# Shaping a nanobody against a Clostridium phage tail terminator protein

The target is a phage tail terminator family protein from Clostridium. Its site is a mostly helical surface where exposed valines lie among glutamates, with a lysine to one side.

Target sequence: MTISEMISAITRKIKDKYPEVTVYKDKVKQGFKTPCFFVTCLNAEQNKVGRDKYDREYLFNVRFHMKEPDRVELLVKGEELQELLQEVRKDKELLRGKELKYEIVDDILQFFASYKQGFIKVEDRGPLMESLDIREGVN

Starting nanobody sequence: QVQLQESGGGLVQPGGSLRLSCAASGTVSLSHIAGWYRQAPGKERELVASILTSGTPVYAESVEGRFTISRDNVKNTLYLQMNSLKPEDTAMYYCRDSRTNSWGQGTQVTVSS

A model of the two together, with the target as the first chain:
């Protein structure tokens, strides 16, 4: 599942639960409607977990803006997002959320979730570069 | 789906108390995130109190210290104990279940001398 597919899956879940709230995927230069959500990918990490096996982890941020901010309503929304975004689905692929958390910063709900996906990477060895040079053999 | 039925509203004098109940029925239990909202005439619906995932209650500033939210998991019922009622607490009170995004029909609370 690509970053774009994950953003779309997260957005769909939010739109299905909150059909009256606008969801933005990109930066808005001028004015945005409230209430609204923004869905963005903050970073991606890749870790080797075996010989040809890798885990890729994506960190997503969901921001929620109210027209008239209310701290308690933002807390409830954060709790709701933790339940809603526990899983992300595309076709037959299911990714479980990790380290779901939220905080309220400057009257904006900031929600975070990580999703991990495993890959098997088949190595294709091309011509060796100067990493060989050398003196010694290849590696 | 969950079906929600509020009860316990009525007419009460300032300083009085009422206890609202929200009975959940249907094929599923009331979710762990559930709360009370209210709507006064000409105003938008607002959150009064909710129970969060941890079981921690949260309250609107205007009712904190006077209202207490609780739930009975055996009876599948959410409660709102309202003490020291004021005229500005007059509204239709609604129960909401977060998981199903379900609302009850409401119960009227009127605080008047």
């Amino acid at each position: 599942m690509t970053i774009s597919e994950m953003i779309s899956a997260i957005t769909r879940k939010i739109k299905d639960k909150y059909p009256e709230v606008t969801v933005y995927k990109d930066k808005v230069k001028q004015g945005f409607k409230t209430p609204c959500f923004f869905v963005t990918c903050l970073n991606a990490e890749q870790n080797k977990v075996g010989r040809d096996k890798y885990d890729r982890e994506y960190l997503f941020n969901v921001r929620f803006h109210m027209k008239e901010p209310d701290r308690v309503e933002l807390l409830v929304k954060g709790e709701e997002l933790q339940e809603l975004l526990q899983e992300v689905r595309k076709d037959k692929e299911l990714l479980r959320g990790k380290e779901l958390k939220y905080e309220i910063v400057d009257d904006i709900l900031q929600f975070f979730a990580s999703y991990k996906q495993g890959f098997i990477k088949v190595e294709d060895r091309g011509p060796l570069m100067e990493s060989l040079d050398i003196r010694e053999g290849v590696n | 789906q969950v079906q929600l039925q509020e009860s316990g509203g009525g007419l009460v004098q300032p300083g009085g108390s009422l206890r609202l109940s929200c009975a959940a029925s249907g094929t599923v239990s009331l979710s762990h995130i559930a709360g009370w909202y209210r709507q006064a005439p000409g105003k938008e619906r607002e959150l009064v109190a909710s129970i969060l995932t941890s079981g921690t209650p949260v309250y609107a500033e205007s009712v904190e210290g006077r209202f207490t939210i609780s739930r009975d998991n055996v009876k599948n019922t959410l409660y709102l104990q309202m003490n020291s009622l004021k005229p500005e607490d007059t509204a239709m009170y609604y129960c909401r279940d977060s998981r199903t995004n379900s609302w009850g029909q409401g119960t009227q609370v009127t605080v008047s001398s």

All structures and effects on binding here are a prediction model's presumably reasonable guesses, and none has been measured. Residues are numbered sequentially along each chain, without an antibody numbering scheme.

At the start, the binder's framework residue Leu47 rests on the target's Val72 and Glu73. Its Ile33, Leu52 and Thr53 gather around the target's Glu79, while CDR3 faces the target's Lys17, Glu80 and Glu83. Each variant is made from the best design so far, called the incumbent, and compared with it.

## CDR1 and CDR2 at the ends of the helical face

In the binder's CDR1, His32 only grazes the target's Glu83. What does changing His32 to Lys do?

Result: The replacement is predicted to be advantageous, and this variant becomes the incumbent. Lys32 makes no lasting contact with the target, so direct contacts do not explain the gain. A positive charge may simply suit the neighbourhood of an acidic surface.

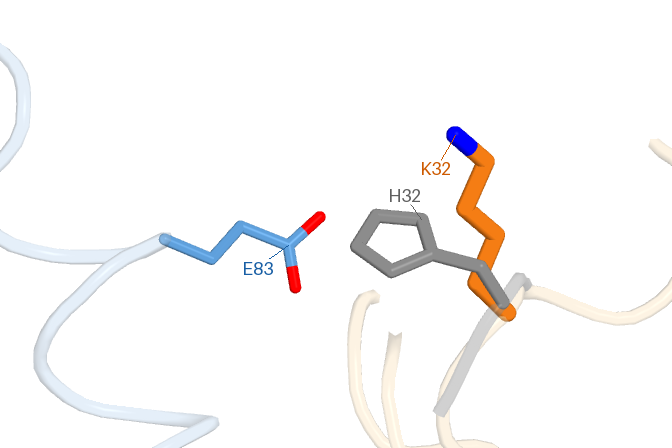
His32 to Lys is shown with the target's Glu83, the old side chain in gray, the new one in orange and the target residue in blue. Only one of the repeated predictions is pictured each time, with dashes for its possible hydrogen bonds; the text goes by what most predictions agree on, which may be fewer bonds.

Val58, in the binder's CDR2, sits against the target's Val72. How does Val58 to Tyr fare?

Result: The variant is predicted to bind far more weakly, and Val58 stays. No reliable binding arrangement emerges. A large aromatic ring plausibly cannot fit where one small hydrophobic side chain meets another.

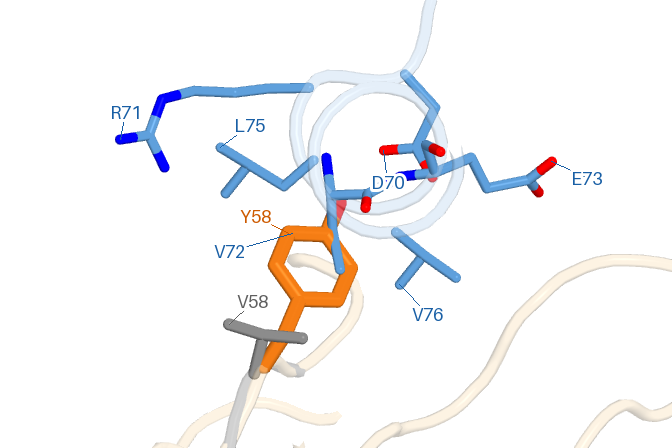
Val58 to Tyr is overlaid on the earlier pose, with target residues including Val72, Leu75 and Val76.

## CDR3 and the charged patch

The binder's Asn101 forms a hydrogen bond to the backbone of the target's Lys17. What follows from Asn101 to Ser?

Result: This replacement is predicted to be severely damaging and is dropped. Ser101 lies against Lys17, and new contacts appear: the binder's Ser50 meets the target's Val76, its Ser98 hydrogen-bonds to Glu83, and its Thr100 makes a backbone hydrogen bond with Lys17. However, the target's Glu80 loses its salt bridge with the binder's Arg96 and its contacts with Ser98. The loop seems to settle differently, and the new contacts probably cannot make up for releasing Glu80.

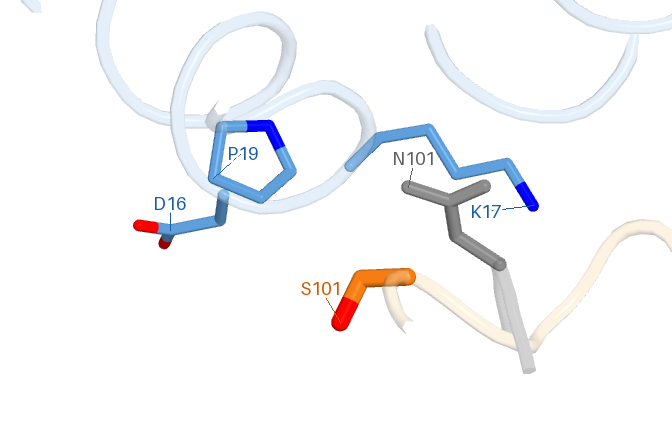
Asn101 to Ser is shown with the old binder laid onto the new pose, beside the target's Asp16, Lys17 and Pro19.

Nearby, the binder's Arg99 leans on the target's Glu83. What is the effect of Arg99 to Tyr?

Result: Weaker binding is predicted, so the incumbent stands. Tyr99 still touches Glu83, and the binder's Leu47 gains contact with the target's Val76. The ring may give up a helpful attraction to the acidic surface without offering a better fit in return.

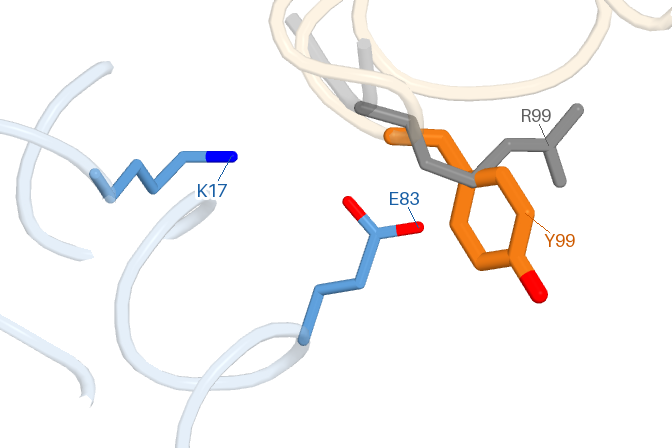
Arg99 to Tyr appears with the target's Lys17 and Glu83.

The binder's Arg96 forms a salt bridge with the target's Glu80, but also lies close to the like charge of the target's Lys17. How does Arg96 to Gly change the balance?

Result: The replacement is predicted to be highly damaging, with no dependable model of the complex, and Arg96 is retained. Glycine removes both the attraction and the repulsion, and it can loosen the backbone. The salt bridge is probably worth more than the nearby lysine costs.

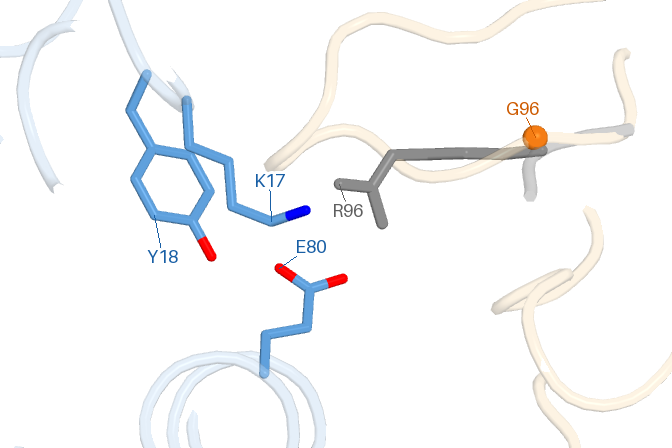
Arg96 to Gly is placed on the earlier pose, with the target's Lys17, Tyr18 and Glu80.

## The loops along the helical face

In the binder's CDR2, Leu52 lies across the target's Val76 and Glu79. What happens with Leu52 to Asp?

Result: Predicted binding falls sharply, and the variant is set aside. Its position on the target is uncertain. Aspartate would take hydrophobic surface away and put a negative charge beside Glu79, either of which could account for the loss.

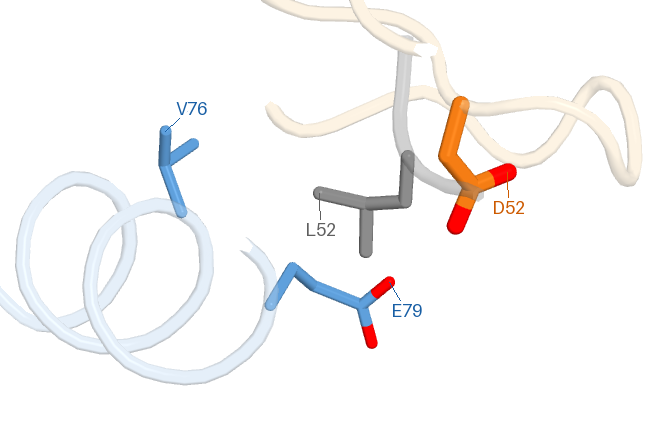
Leu52 to Asp is overlaid on the earlier pose, with the target's Val76 and Glu79.

The binder's Ser98 touches and hydrogen-bonds to the target's Glu80 and makes a backbone hydrogen bond with Lys17, while its neighbour Arg99 rests on the target's Glu83. What do Ser98 to Asn and Arg99 to Pro do together?

Result: The pair is predicted to be advantageous, and both replacements enter the incumbent. Asn98 and Pro99 keep the same kinds of contact as their predecessors. Elsewhere in the binder, Lys32 now reaches Glu83, and Ile33 takes over from Leu52 against the target's Val76. Leu47 loses its backbone hydrogen bond with the target's Glu73, and Asn101 its bond to Lys17. Proline may steady the loop while asparagine maintains the hold on Glu80, but this variant alone cannot divide the credit.

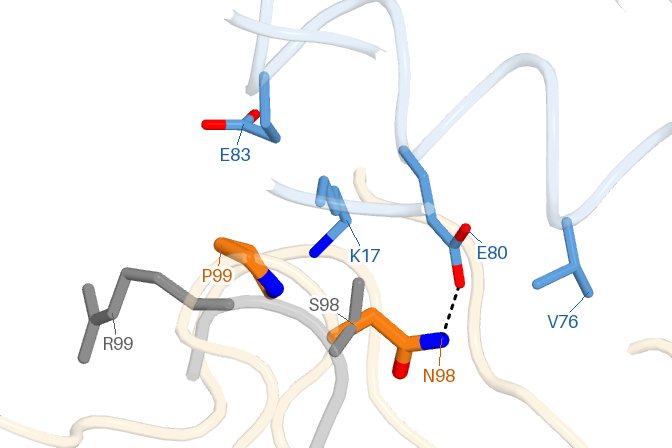
Ser98 to Asn and Arg99 to Pro are drawn with the target's Lys17, Val76, Glu80 and Glu83.

The binder's Ile33 now nestles against the target's Val76, Glu79 and Glu80, and its Leu52 against Glu79. How does Ile33 to Lys combined with Leu52 to Tyr fare?

Result: This variant is predicted to bind much more weakly and is not kept. It yields no trustworthy placement. Although lysine might seem suited to glutamates, burying its charge and adding a bulky ring could spoil a close fit. Neither replacement can be blamed alone.

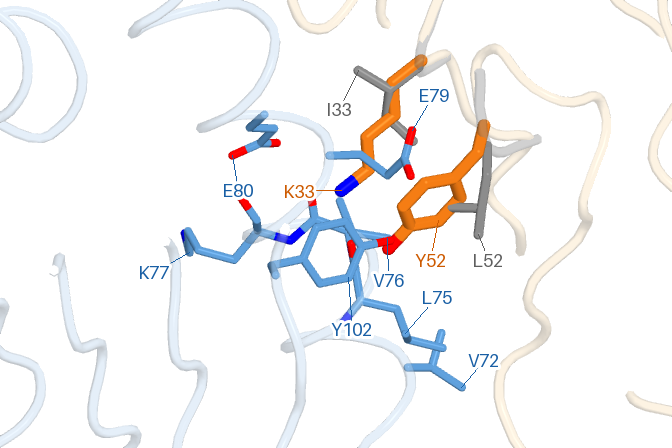
Ile33 to Lys and Leu52 to Tyr are laid onto the earlier pose, with target residues including Val76, Glu79, Glu80 and Tyr102.

The binder's Val58 still meets the target's Val72. What comes of Val58 to Gln?

Result: The prediction is strongly damaging, with no clear bound arrangement, so valine remains. Glutamine and tyrosine are both longer and more polar than valine, which suggests that this spot needs a compact hydrophobic side chain.

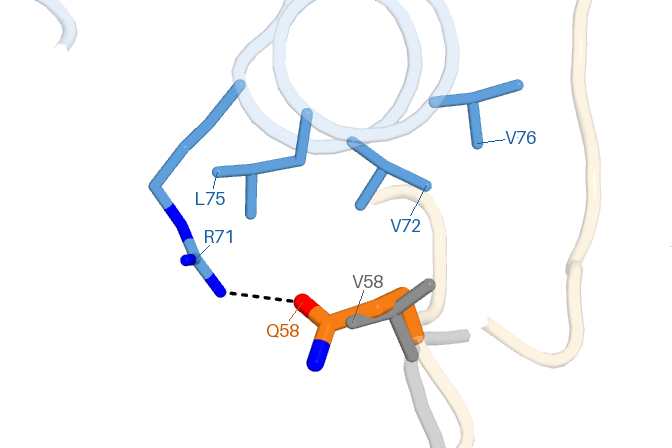
Val58 to Gln is shown with the target's Arg71, Val72, Leu75 and Val76.

In the incumbent, Lys32 lies against the target's Glu83. What does Lys32 to Phe do?

Result: Far weaker binding is predicted, and Lys32 is kept. The variant cannot be placed with confidence. Phenylalanine swaps a flexible, positive side chain for a rigid, nonpolar one, presumably a poor partner for a glutamate. That reading also fits the predicted advantage of lysine over histidine.

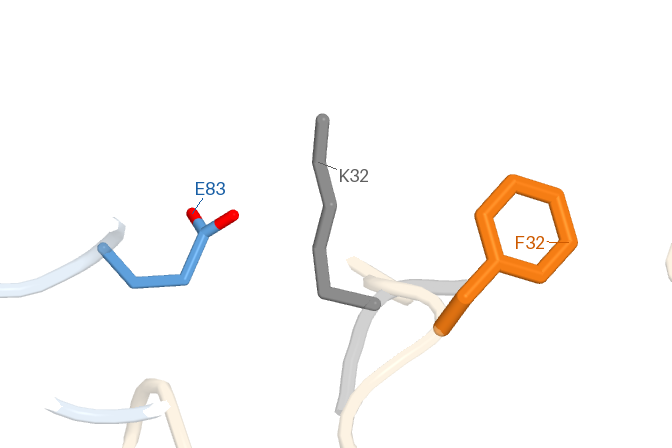
Lys32 to Phe is overlaid on the earlier pose beside the target's Glu83.

The binder's Leu52 continues to rest on the target's Glu79. How does Leu52 to Ile turn out?

Result: The replacement is predicted to be very damaging, and leucine stays. There is no reliable complex whose contacts could explain so large an effect. Isoleucine matches leucine in size and hydrophobicity but branches nearer the backbone, so exact shape may matter here as well as nonpolar character.

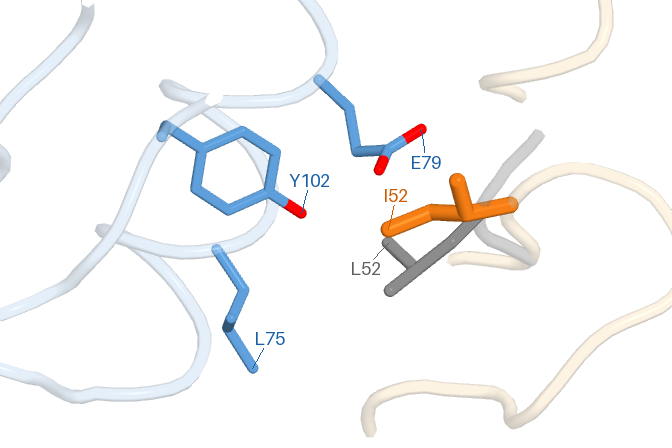
Leu52 to Ile is placed on the earlier pose, with the target's Leu75, Glu79 and Tyr102.

## The turn of CDR3

The binder's Pro99 sits against the target's Glu83. What happens with Pro99 to Arg, which restores the original residue while leaving Asn98 in place?

Result: The variant is predicted to bind more weakly, so Pro99 remains. Arg99 touches Glu83 and adds a backbone hydrogen bond with the target's Lys17. However, the binder's Lys32 leaves Glu83, and Leu52 again replaces Ile33 against the target's Val76. This isolates a contribution from proline. Since it outranks arginine, which earlier outranked tyrosine, control of loop shape may count for more than charge or bulk.

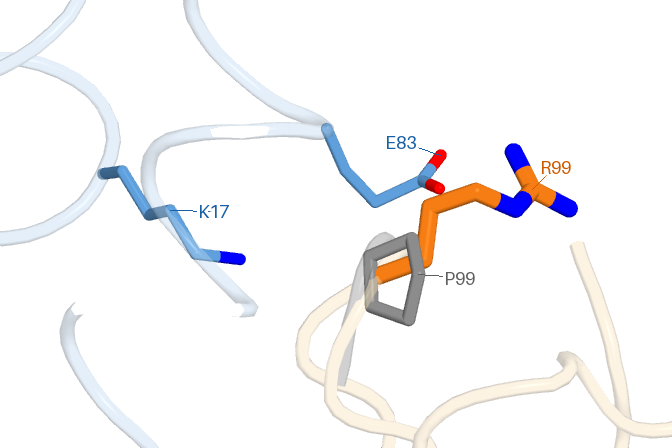
Pro99 to Arg appears with the target's Lys17 and Glu83.

The binder's Asn98 lies against the target's Glu80, hydrogen-bonds to it, and makes a backbone hydrogen bond with Lys17. What is the effect of Asn98 to Asp?

Result: A large loss of binding is predicted, without a convincing complex, and the incumbent is unchanged. Aspartate has nearly the same shape as asparagine, but trades a hydrogen bond donor for a negative charge that probably repels Glu80.

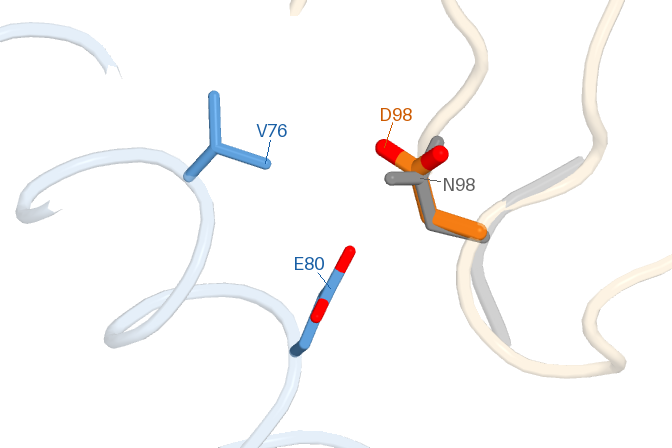
Asn98 to Asp is overlaid on the earlier pose, with the target's Val76 and Glu80.

The binder's Asn101 now only brushes the target's Lys17. What follows from Asn101 to Tyr?

Result: The replacement is predicted to be severely damaging and is discarded. The binding arrangement becomes uncertain, which the faint original contact does not explain. With both smaller serine and larger tyrosine faring badly, asparagine may be supporting the conformation of CDR3.

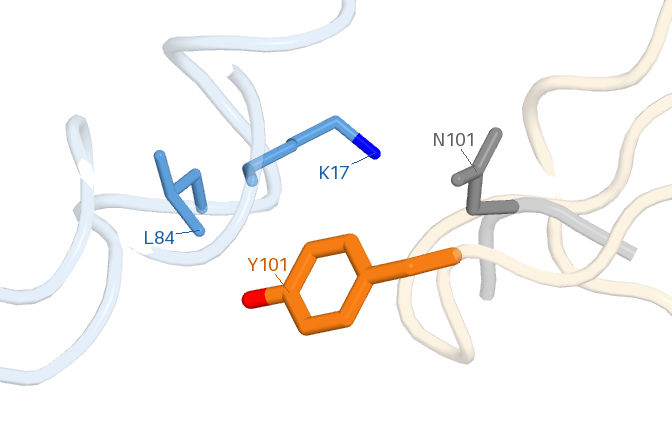
Asn101 to Tyr is drawn with the target's Lys17 and Leu84.

## The valine patch and the interface rim

In the binder's CDR2, Ser50 scarcely reaches the target's Val76. How does Ser50 to Pro fare?

Result: This variant is predicted to bind more tightly and becomes the incumbent. Pro50 settles against the target's Val72 and Val76, and the binder's Val58 gains contact with the target's Leu75. A compact nonpolar ring probably suits these valines better than a hydroxyl does, and it may also stiffen the backbone.

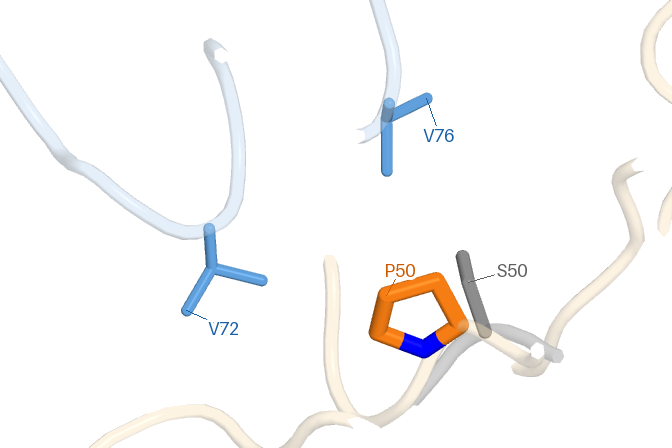
Ser50 to Pro is shown with the target's Val72 and Val76.

Thr100, in the binder's CDR3, has no consistent contact with the target. What does Thr100 to Ser do?

Result: The replacement is predicted to be tolerated, with essentially no change, and the incumbent keeps Thr100. Ser100 likewise makes no lasting contact, so the missing methyl group probably matters little.

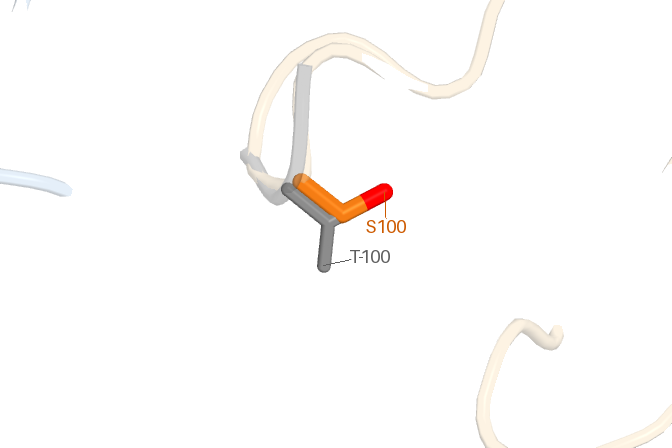
Thr100 to Ser is shown with no target residue close enough to draw.

## The whole interface

The best design overall carries His32 to Lys, Ser50 to Pro, Ser98 to Asn and Arg99 to Pro. It is predicted to bind far more tightly than the starting nanobody, and its interface is modelled with confidence.

Final nanobody sequence: QVQLQESGGGLVQPGGSLRLSCAASGTVSLSKIAGWYRQAPGKERELVAPILTSGTPVYAESVEGRFTISRDNVKNTLYLQMNSLKPEDTAMYYCRDNPTNSWGQGTQVTVSS

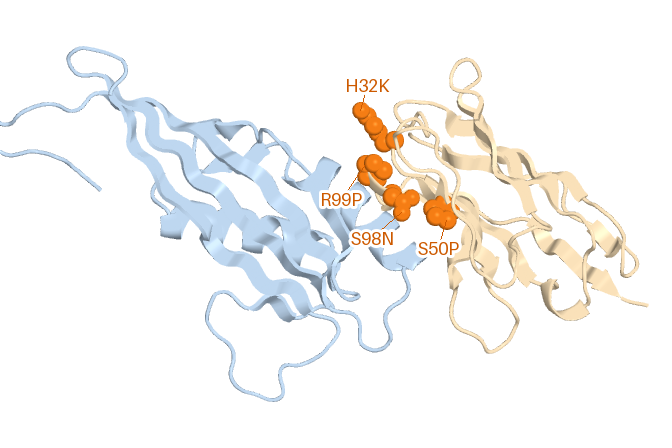
The final complex is shown with the target in pale blue, the binder in pale orange and the side chains that differ from the start as orange spheres.

Over the target's Val72, Leu75 and Val76, and alongside Glu79, the predictions favor closely fitting nonpolar side chains: the binder's Ile33, Leu47, Pro50, Leu52 and Val58. The binder's Thr53 adds hydrogen bonding to Glu79, although neither it nor Leu47 is tested by replacement.

Toward the target's Glu80 and Glu83, the predictions favor positive charges, hydrogen bond donors and a well-shaped CDR3. The binder's Arg96 and Asn98 hold Glu80, while Lys32 and Pro99 meet Glu83. Asn101 is worth preserving despite its slight contact, whereas position 100 accepts threonine or serine.

The predictions argue against aspartate at binder positions 52 and 98, longer polar side chains at 58, glycine at 96, and the aromatic replacements tried at 32, 58, 99 and 101. Even isoleucine at 52 is disfavored, so this surface appears to demand matching shape as well as matching chemistry.